Designing a minibinder for a DUF433 domain-containing protein

The binder covered a broad, mostly helical surface of its target, a DUF433 domain-containing protein from Poribacteria bacterium, where tryptophans and tyrosines lay among many arginines and scattered acidic residues.

Target sequence: MNLRDYFDFIDNENIRIHGHRVYVDNVLSNYLWGEGPDELQQRYPQISMEKIYATILYYLANKTEVDAYMARVEKGREERYQEWLQSVASNPEYIERRERLLKAREKWIIEGKASSSGAGEPDAATVST

Starting binder, 83 residues in four helices: MKKPSKKEEKKIRRIVKSLLKELKDASNEESMKKLVKAAFRLFESGGKSDEEFRKGKPSEFSVIAYDLYLLFKDLLKELRKRR

Predicted starting complex, target first:
């Protein structure tokens, strides 16, 4: 069995694990964030360990090609997200939620910057023996 | 195509609110990475939400999860700039 036989190459933004509705980039995003094969199988219990390892091997053996594929997928997500935002731009429920997220961001940045600019933790050291 | 019930969407919004409350305690790279992962896992939902994006038919749930994912990624970049 060839390594490429583990995947369905539908188009330049859509590579699925053969026999499943799970995309290669979804599995690899979690892998790159530190999930090992066991954690990946817990996330995708329908996918065999063999296919999970094949997906990881495919990435490691074709890093440049797969990095480019993942970048195209990410750009496509961002484009469709922006289209969705335009369709809900006047929806009061969405506007209220977005304002809440923006306020949370601003508060975090201000509190983090104040803490960061006052840096110096001389008593953070454990002075015990 | 059958949409999630309004009760299911309200539960998801409560999870979102909980993650935003955890944000005030996320002052370092490790704690922010956990929030990024949690938001992406909500977005991905076993492949369903991302597939909706690929088909150009995202649900309100998938957009909400993606909003949080982008927020936490942005804040993770802010933390890394301070080092």
């Amino acid at each position: 069995m060839n390594l490429r036989d583990y995947f369905d190459f539908i188009d330049n933004e859509n590579i699925r694990i053969h026999g499943h509705r799970v995309y290669v980039d979804n599995v690899l995003s979690n892998y790159l964030w530190g999930e090992g094969p066991d954690e990946l199988q817990q996330r995708y219990p329908q996918i065999s360990m063999e296919k999970i390892y094949a997906t990881i091997l495919y990435y490691l053996a074709n890093k440049t090609e797969v990095d480019a594929y993942m970048a195209r997928v990410e750009k496509g997500r961002e484009e469709r997200y922006q289209e969705w935002l335009q369709s809900v731009a006047s929806n009061p429920e969405y506007i209220e939620r977005r304002e809440r997220l923006l306020k949370a961001r601003e508060k975090w940045i201000i509190e983090g910057k104040a803490s960061s600019s006052g840096a110096g933790e001389p008593d953070a050291a454990t002075v015990s023996t | 195509m059958k949409k999630p019930s309004k009760k299911e969407e309200k539960k998801i919004r409560r999870i979102v609110k909980s993650l935003l409350k955890e944000l005030k305690d996320a002052s370092n790279e490790e704690s922010m990475k956990k929030l990024v992962k949690a938001a992406f896992r909500l977005f991905e939902s076993g492949g369903k939400s991302d597939e909706e994006f690929r088909k150009g038919k995202p649900s309100e749930f998938s957009v909400i999860a993606y909003d949080l994912y982008l927020l936490f990624k942005d804040l993770l970049k802010e933390l890394r700039k301070r080092r």

All structures and binding outcomes were computational estimates, and none was measured. Residues belong to the binder unless marked as the target's. Each trial mutated the current lead, initially the starting binder, and only improvements were carried forward.

1. K37R+D67E. K37 touched target W33, while D67 hydrogen-bonded to target Y81 and Y94. The pair was expected to leave binding about as it was. R37 kept its contacts, and E67 traded the bond to target Y94 for a salt bridge with target R98, perhaps an even exchange.

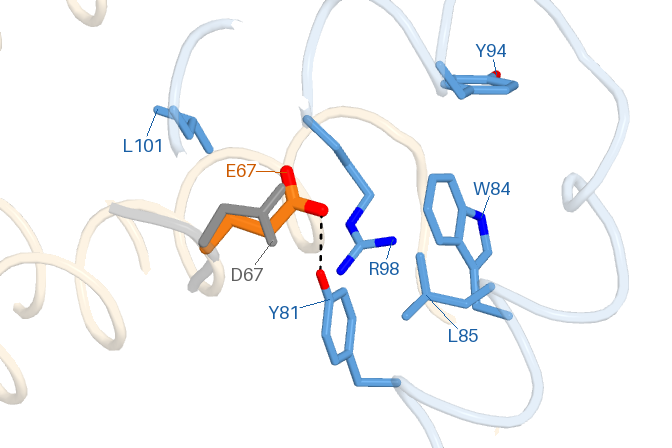
D67E, with the old side chain gray, the new one orange, and target residues including Y81, Y94 and R98 blue. In every panel, a dashed line is a polar contact in that particular model; a bond that most other predictions lack is treated as absent in the text.

2. A26M+L79I. The backbone of loop residue A26 hydrogen-bonded to target W108, against which L79 of helix 4 rested. This variant was predicted to bind less avidly than the current lead. Both contacts survived, leaving the decline unexplained.

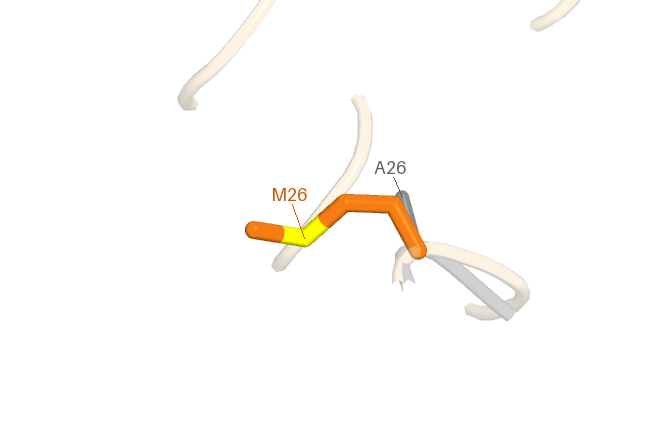
A26M, with no target residue near enough to draw.

3. R13K+E60Q+Y66I+D74Y. R13 had no steady partner. On helix 4, E60 and D74 paired with target R97 and R105 respectively, and Y66 lay against target R77 and Y81. Predicted binding deteriorated sharply. I66 kept its neighbors, but Q60 and Y74 could not form salt bridges, a plausible cost on an arginine-rich surface.

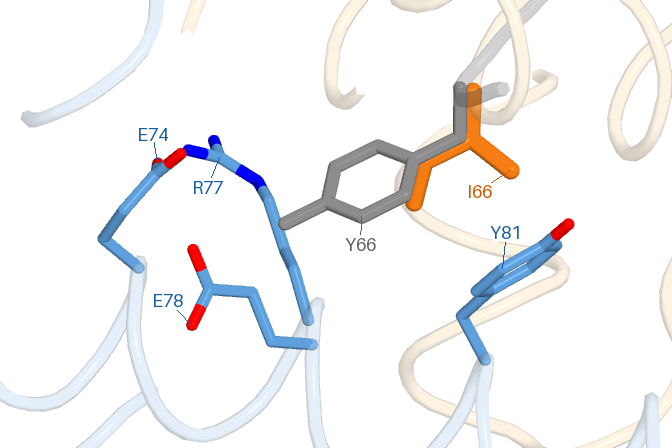
Y66I with target E74, R77, E78 and Y81.

4. L71E+R82Y. On helix 4, L71 touched target R105, and R82 touched target W108 and G112. So mutated, the binder was predicted to bind less strongly. E71 paired with target R105, but Y82 only grazed target K113, so the lost packing may have outweighed the new salt bridge.

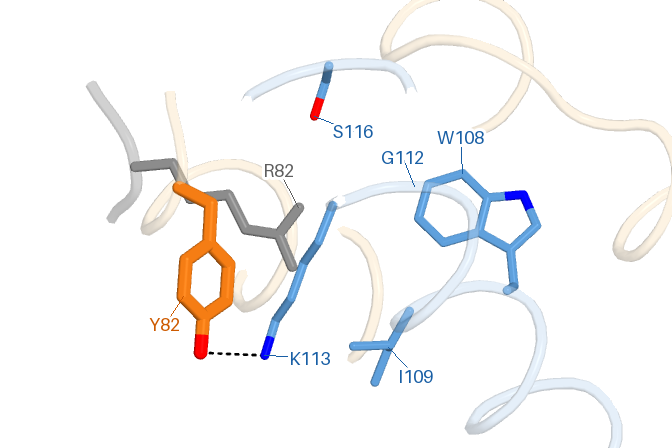
R82Y with target W108, G112 and K113.

5. R13W+F40T+Y66V+L75V. R13 lacked a partner, F40 met target S29 and W33, Y66 met target R77 and Y81, and L75 met target W108. The set was expected to weaken binding greatly. The binder could not be placed reliably, possibly because three interface side chains shrank at once.

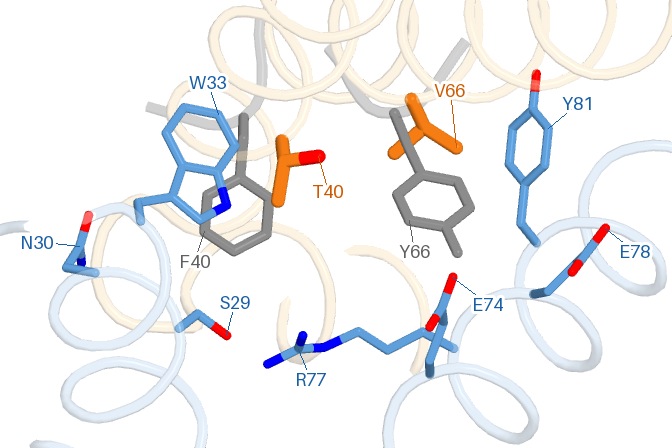
F40T and Y66V with target S29, W33, R77 and Y81.

6. M32Y+D50E+R54L+L75Y. M32 and L75 leaned on target W108, while on helix 3, D50 paired with target R77 and R54 with target D25. The variant was predicted to bind far less avidly. No trustworthy binding arrangement emerged, so contacts could not identify a cause.

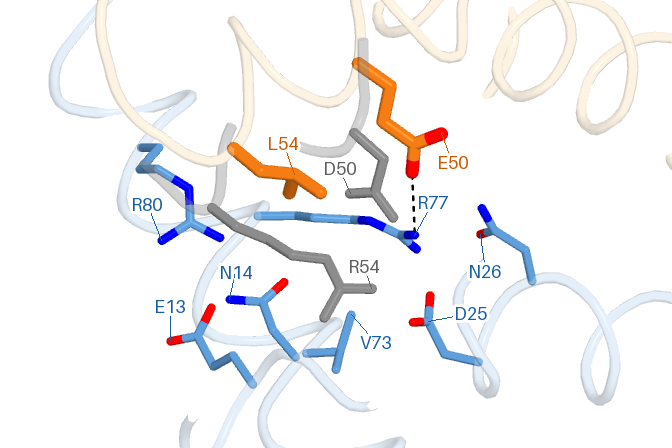
R54L and D50E with target E13, D25, N26 and R77.

7. A26M+S59F+E78D+R82Y. A26 and R82 contacted target W108, E78 brushed target R105 and W108, and loop residue S59 had no steady partner. Modelled binding deteriorated. D78 gained a salt bridge with target R105, but Y82 lost contact. Both A26M and R82Y had appeared in earlier setbacks, and either might have contributed.

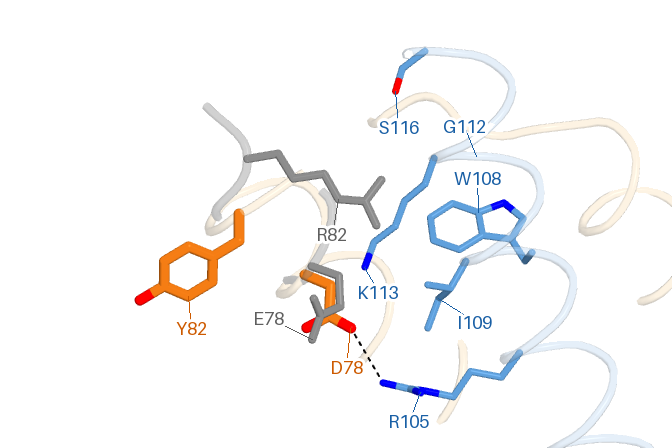
R82Y and E78D with target R105, W108 and G112.

8. D67M+D74Y. D67 hydrogen-bonded to target Y81 and Y94, and D74 paired with target R105. With these mutations, the binder was predicted to hold less strongly. M67 lay against target Y81 and L101, and Y74 against target R105, suggesting that packing alone could not replace the acids' polar bonds.

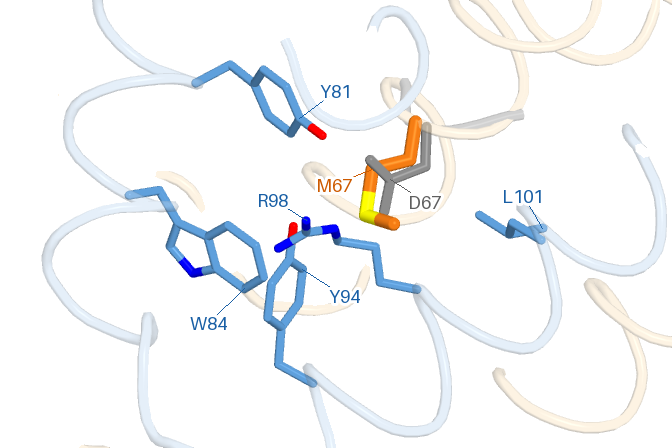
D67M with target Y81, Y94 and L101.

9. R13E+S27K+E44S+F53W. R13 on helix 1 and S27 in a loop lacked partners. E44 bonded to target R43 and Y44, and F53 on helix 3 rested on target R77 and Y81. The set was expected to improve binding, and all four mutations entered the current lead. E13 formed a salt bridge with target R100, S44 hydrogen-bonded to target N26 instead, and W53 spread across target R77, R80 and Y81. Complementary charge and a broader ring may both have helped, though neither was tested alone.

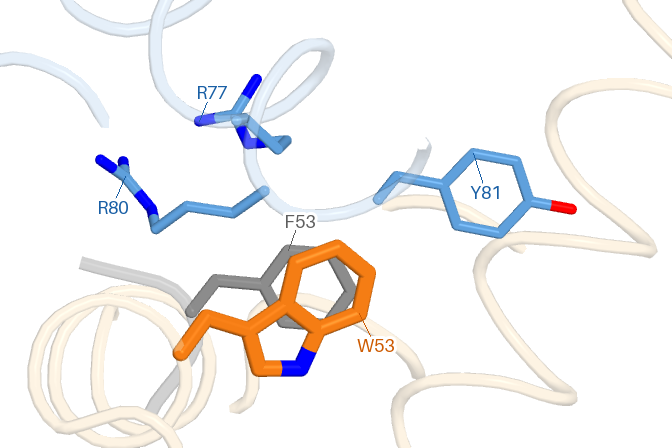
F53W with target R77, R80 and Y81.

10. L20W+K24Y+R54F+V63E. L20 touched target L101, K24 sat near target K107, R54 hydrogen-bonded to target E13 and N14, and V63 touched target W84. The variant was expected to bind far less avidly than the current lead. Its placement was uncertain, but crowding at 20, lost bonds at 54 or charge at a nonpolar contact at 63 were possible causes.

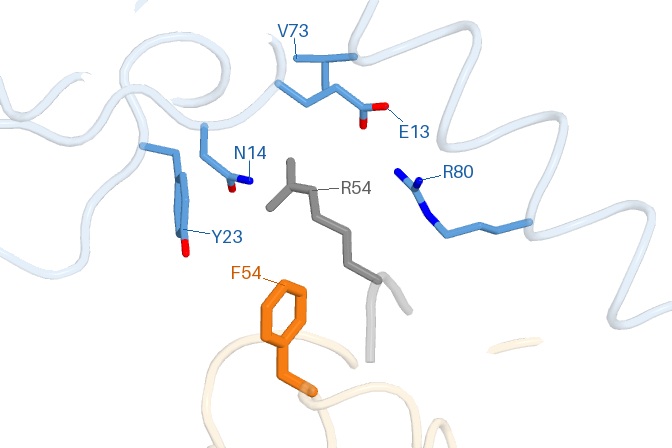
R54F, laid onto the earlier design's pose, with target E13, N14 and R80.

11. K17D+K37L+G46N+L75D. K17 grazed target R100, G46 grazed target R21 and N26, K37 bonded to the backbone of target W33, and L75 leaned on target W108. Computed binding fell steeply. The binder shifted, with D17 pairing with target R100 and D75 with target R105. These salt bridges apparently could not offset losses such as the leucine's packing and the lysine's hydrogen bond.

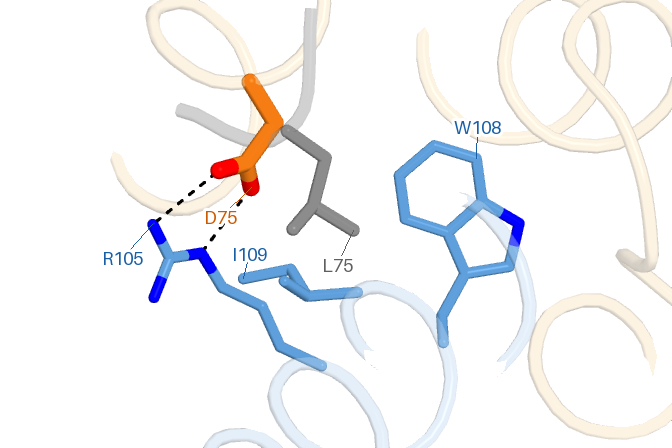
L75D with target R105, W108 and I109.

12. G47P+R54S+I64L+R82E. G47 and R82 made only glancing contacts, R54 bonded to target E13 and N14, and I64 touched target R97. Thus altered, the binder was predicted to bind less strongly. L64 kept its contact, but P47 and E82 had none, and S54 seemed too short to keep the arginine's hydrogen bonds.

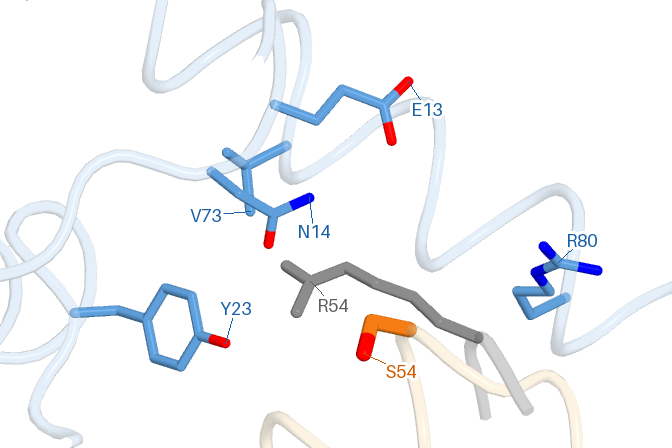
R54S with target E13, N14 and R80.

13. E51S+L75Y. E51 on helix 3 paired with target R21, and L75 rested on target W108. The pair was expected to weaken binding greatly. S51 lost contact, while Y75 stayed on target W108 and bonded to the backbone of target A104 and R105. The missing salt bridge, the bulkier ring or both could have been responsible.

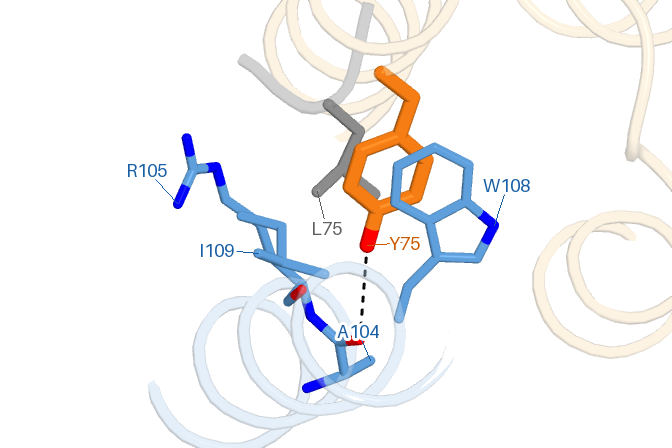
L75Y with target A104, R105 and W108.

14. E13Q+V16A+A26Q+L75M. E13 paired with target R100, which V16 brushed, while A26 and L75 contacted target W108. The variant was predicted to bind far less avidly. M75 still reached target W108, but the salt bridge at 13 and the backbone bond at 26 vanished, which may explain part of the drop.

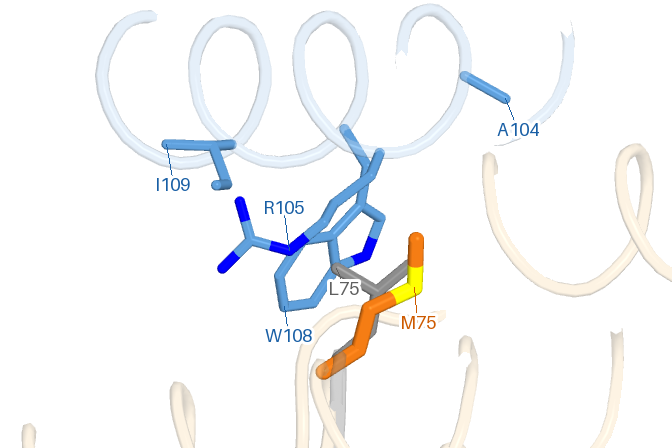
L75M with target R105, W108 and I109.

15. A26I+K27M+E51Y+Y66M. A26 bonded to target W108, K27 had no partner, E51 paired with target R21, and Y66 lay on target R77 and Y81. Predicted binding deteriorated severely. I26 and M66 kept their contacts and M27 reached target W108, but Y51 formed no salt bridge. As in trial 13, losing that acid was a plausible cause.

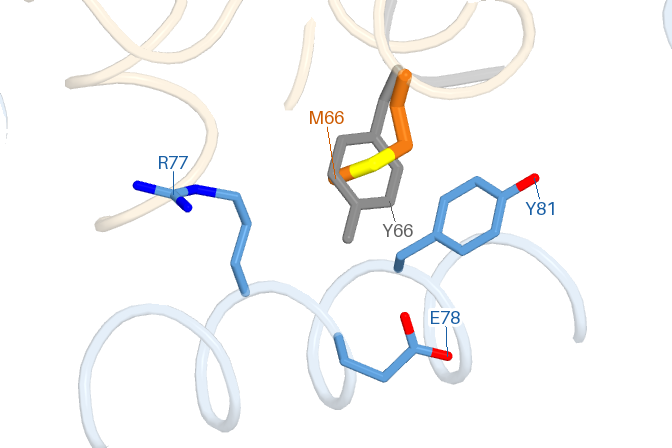
Y66M with target R77, E78 and Y81.

16. D25K+F40Q. D25 on helix 1 had no steady contact, and F40 on helix 2 lay against target S29 and W33. With this pair, the binder was predicted to bind more strongly, and both mutations joined the current lead. K25 had no partner and Q40 only skimmed target S29. Elsewhere, I12 reached target R97, L20 reached target A104, and K37 moved its hydrogen bond to the backbone of target S29. The benefit may therefore have been indirect, through resettling of the helices.

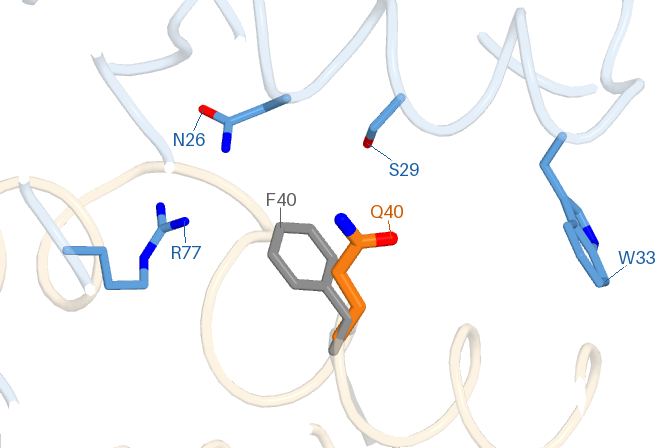
F40Q with target N26, S29, W33 and R77.

17. K17S+L79F. K17 brushed target R100, and L79 rested on target W108. The pair was expected to weaken binding. S17 hydrogen-bonded to target R100 and F79 stayed on target W108, but E60 lost its packing against target W84 and V63 against target Y81, perhaps outweighing the local gain.

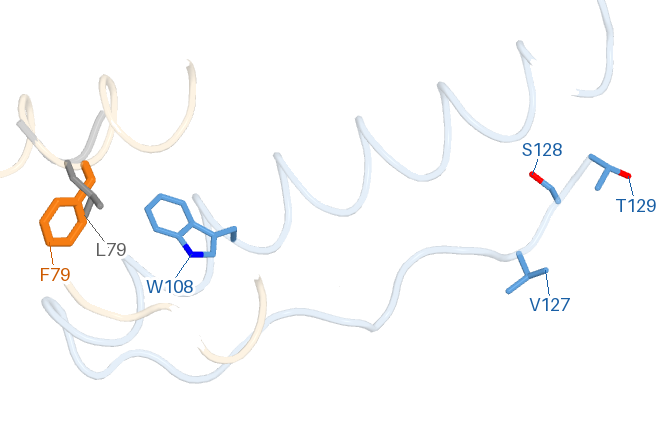
L79F with target W108, V127, S128 and T129.

The best design by prediction came from trial 16 and carried R13E+D25K+S27K+F40Q+E44S+F53W. It was expected to bind better than the starting binder, and its interface was modelled with confidence.

Final sequence: MKKPSKKEEKKIERIVKSLLKELKKAKNEESMKKLVKAAQRLFSSGGKSDEEWRKGKPSEFSVIAYDLYLLFKDLLKELRKRR

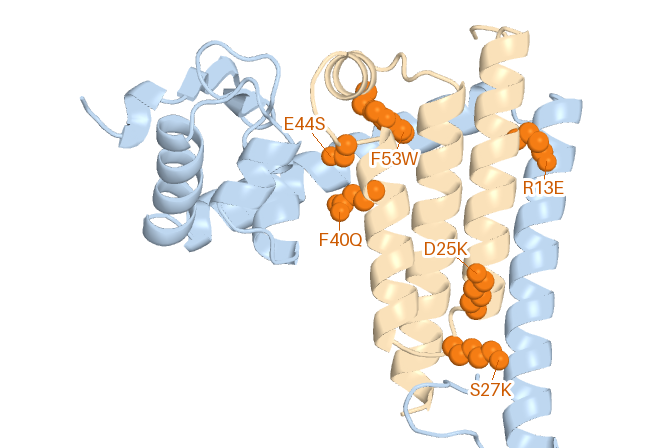
The final complex, with the target pale blue, the binder pale orange, and side chains that differ from the start as orange spheres.

The predictions favored acids facing the target's arginines: E13 at target R100, E51 at target R16 and R21, E60 at target R97, and D74 at target R105. Position 67, beside target Y81 and R98, appeared to accept either aspartate or glutamate. The predictions also favored aromatic W53 and Y66 against target R77 and Y81, a long hydrogen-bonding arginine at 54, and leucines at 75 and 79 against target W108, alongside a small A26. Nonpolar L20 and V63 covered target L101 and W84, while neutral polar residues suited 40 and 44.

The predictions disfavored variants that neutralized those acids, replaced R54, or gave up packing on target W108 for a new salt bridge. Every variant that replaced Y66 or L75 fared far worse in the models. Because mutations always came in groups, each of these preferences remained an inference.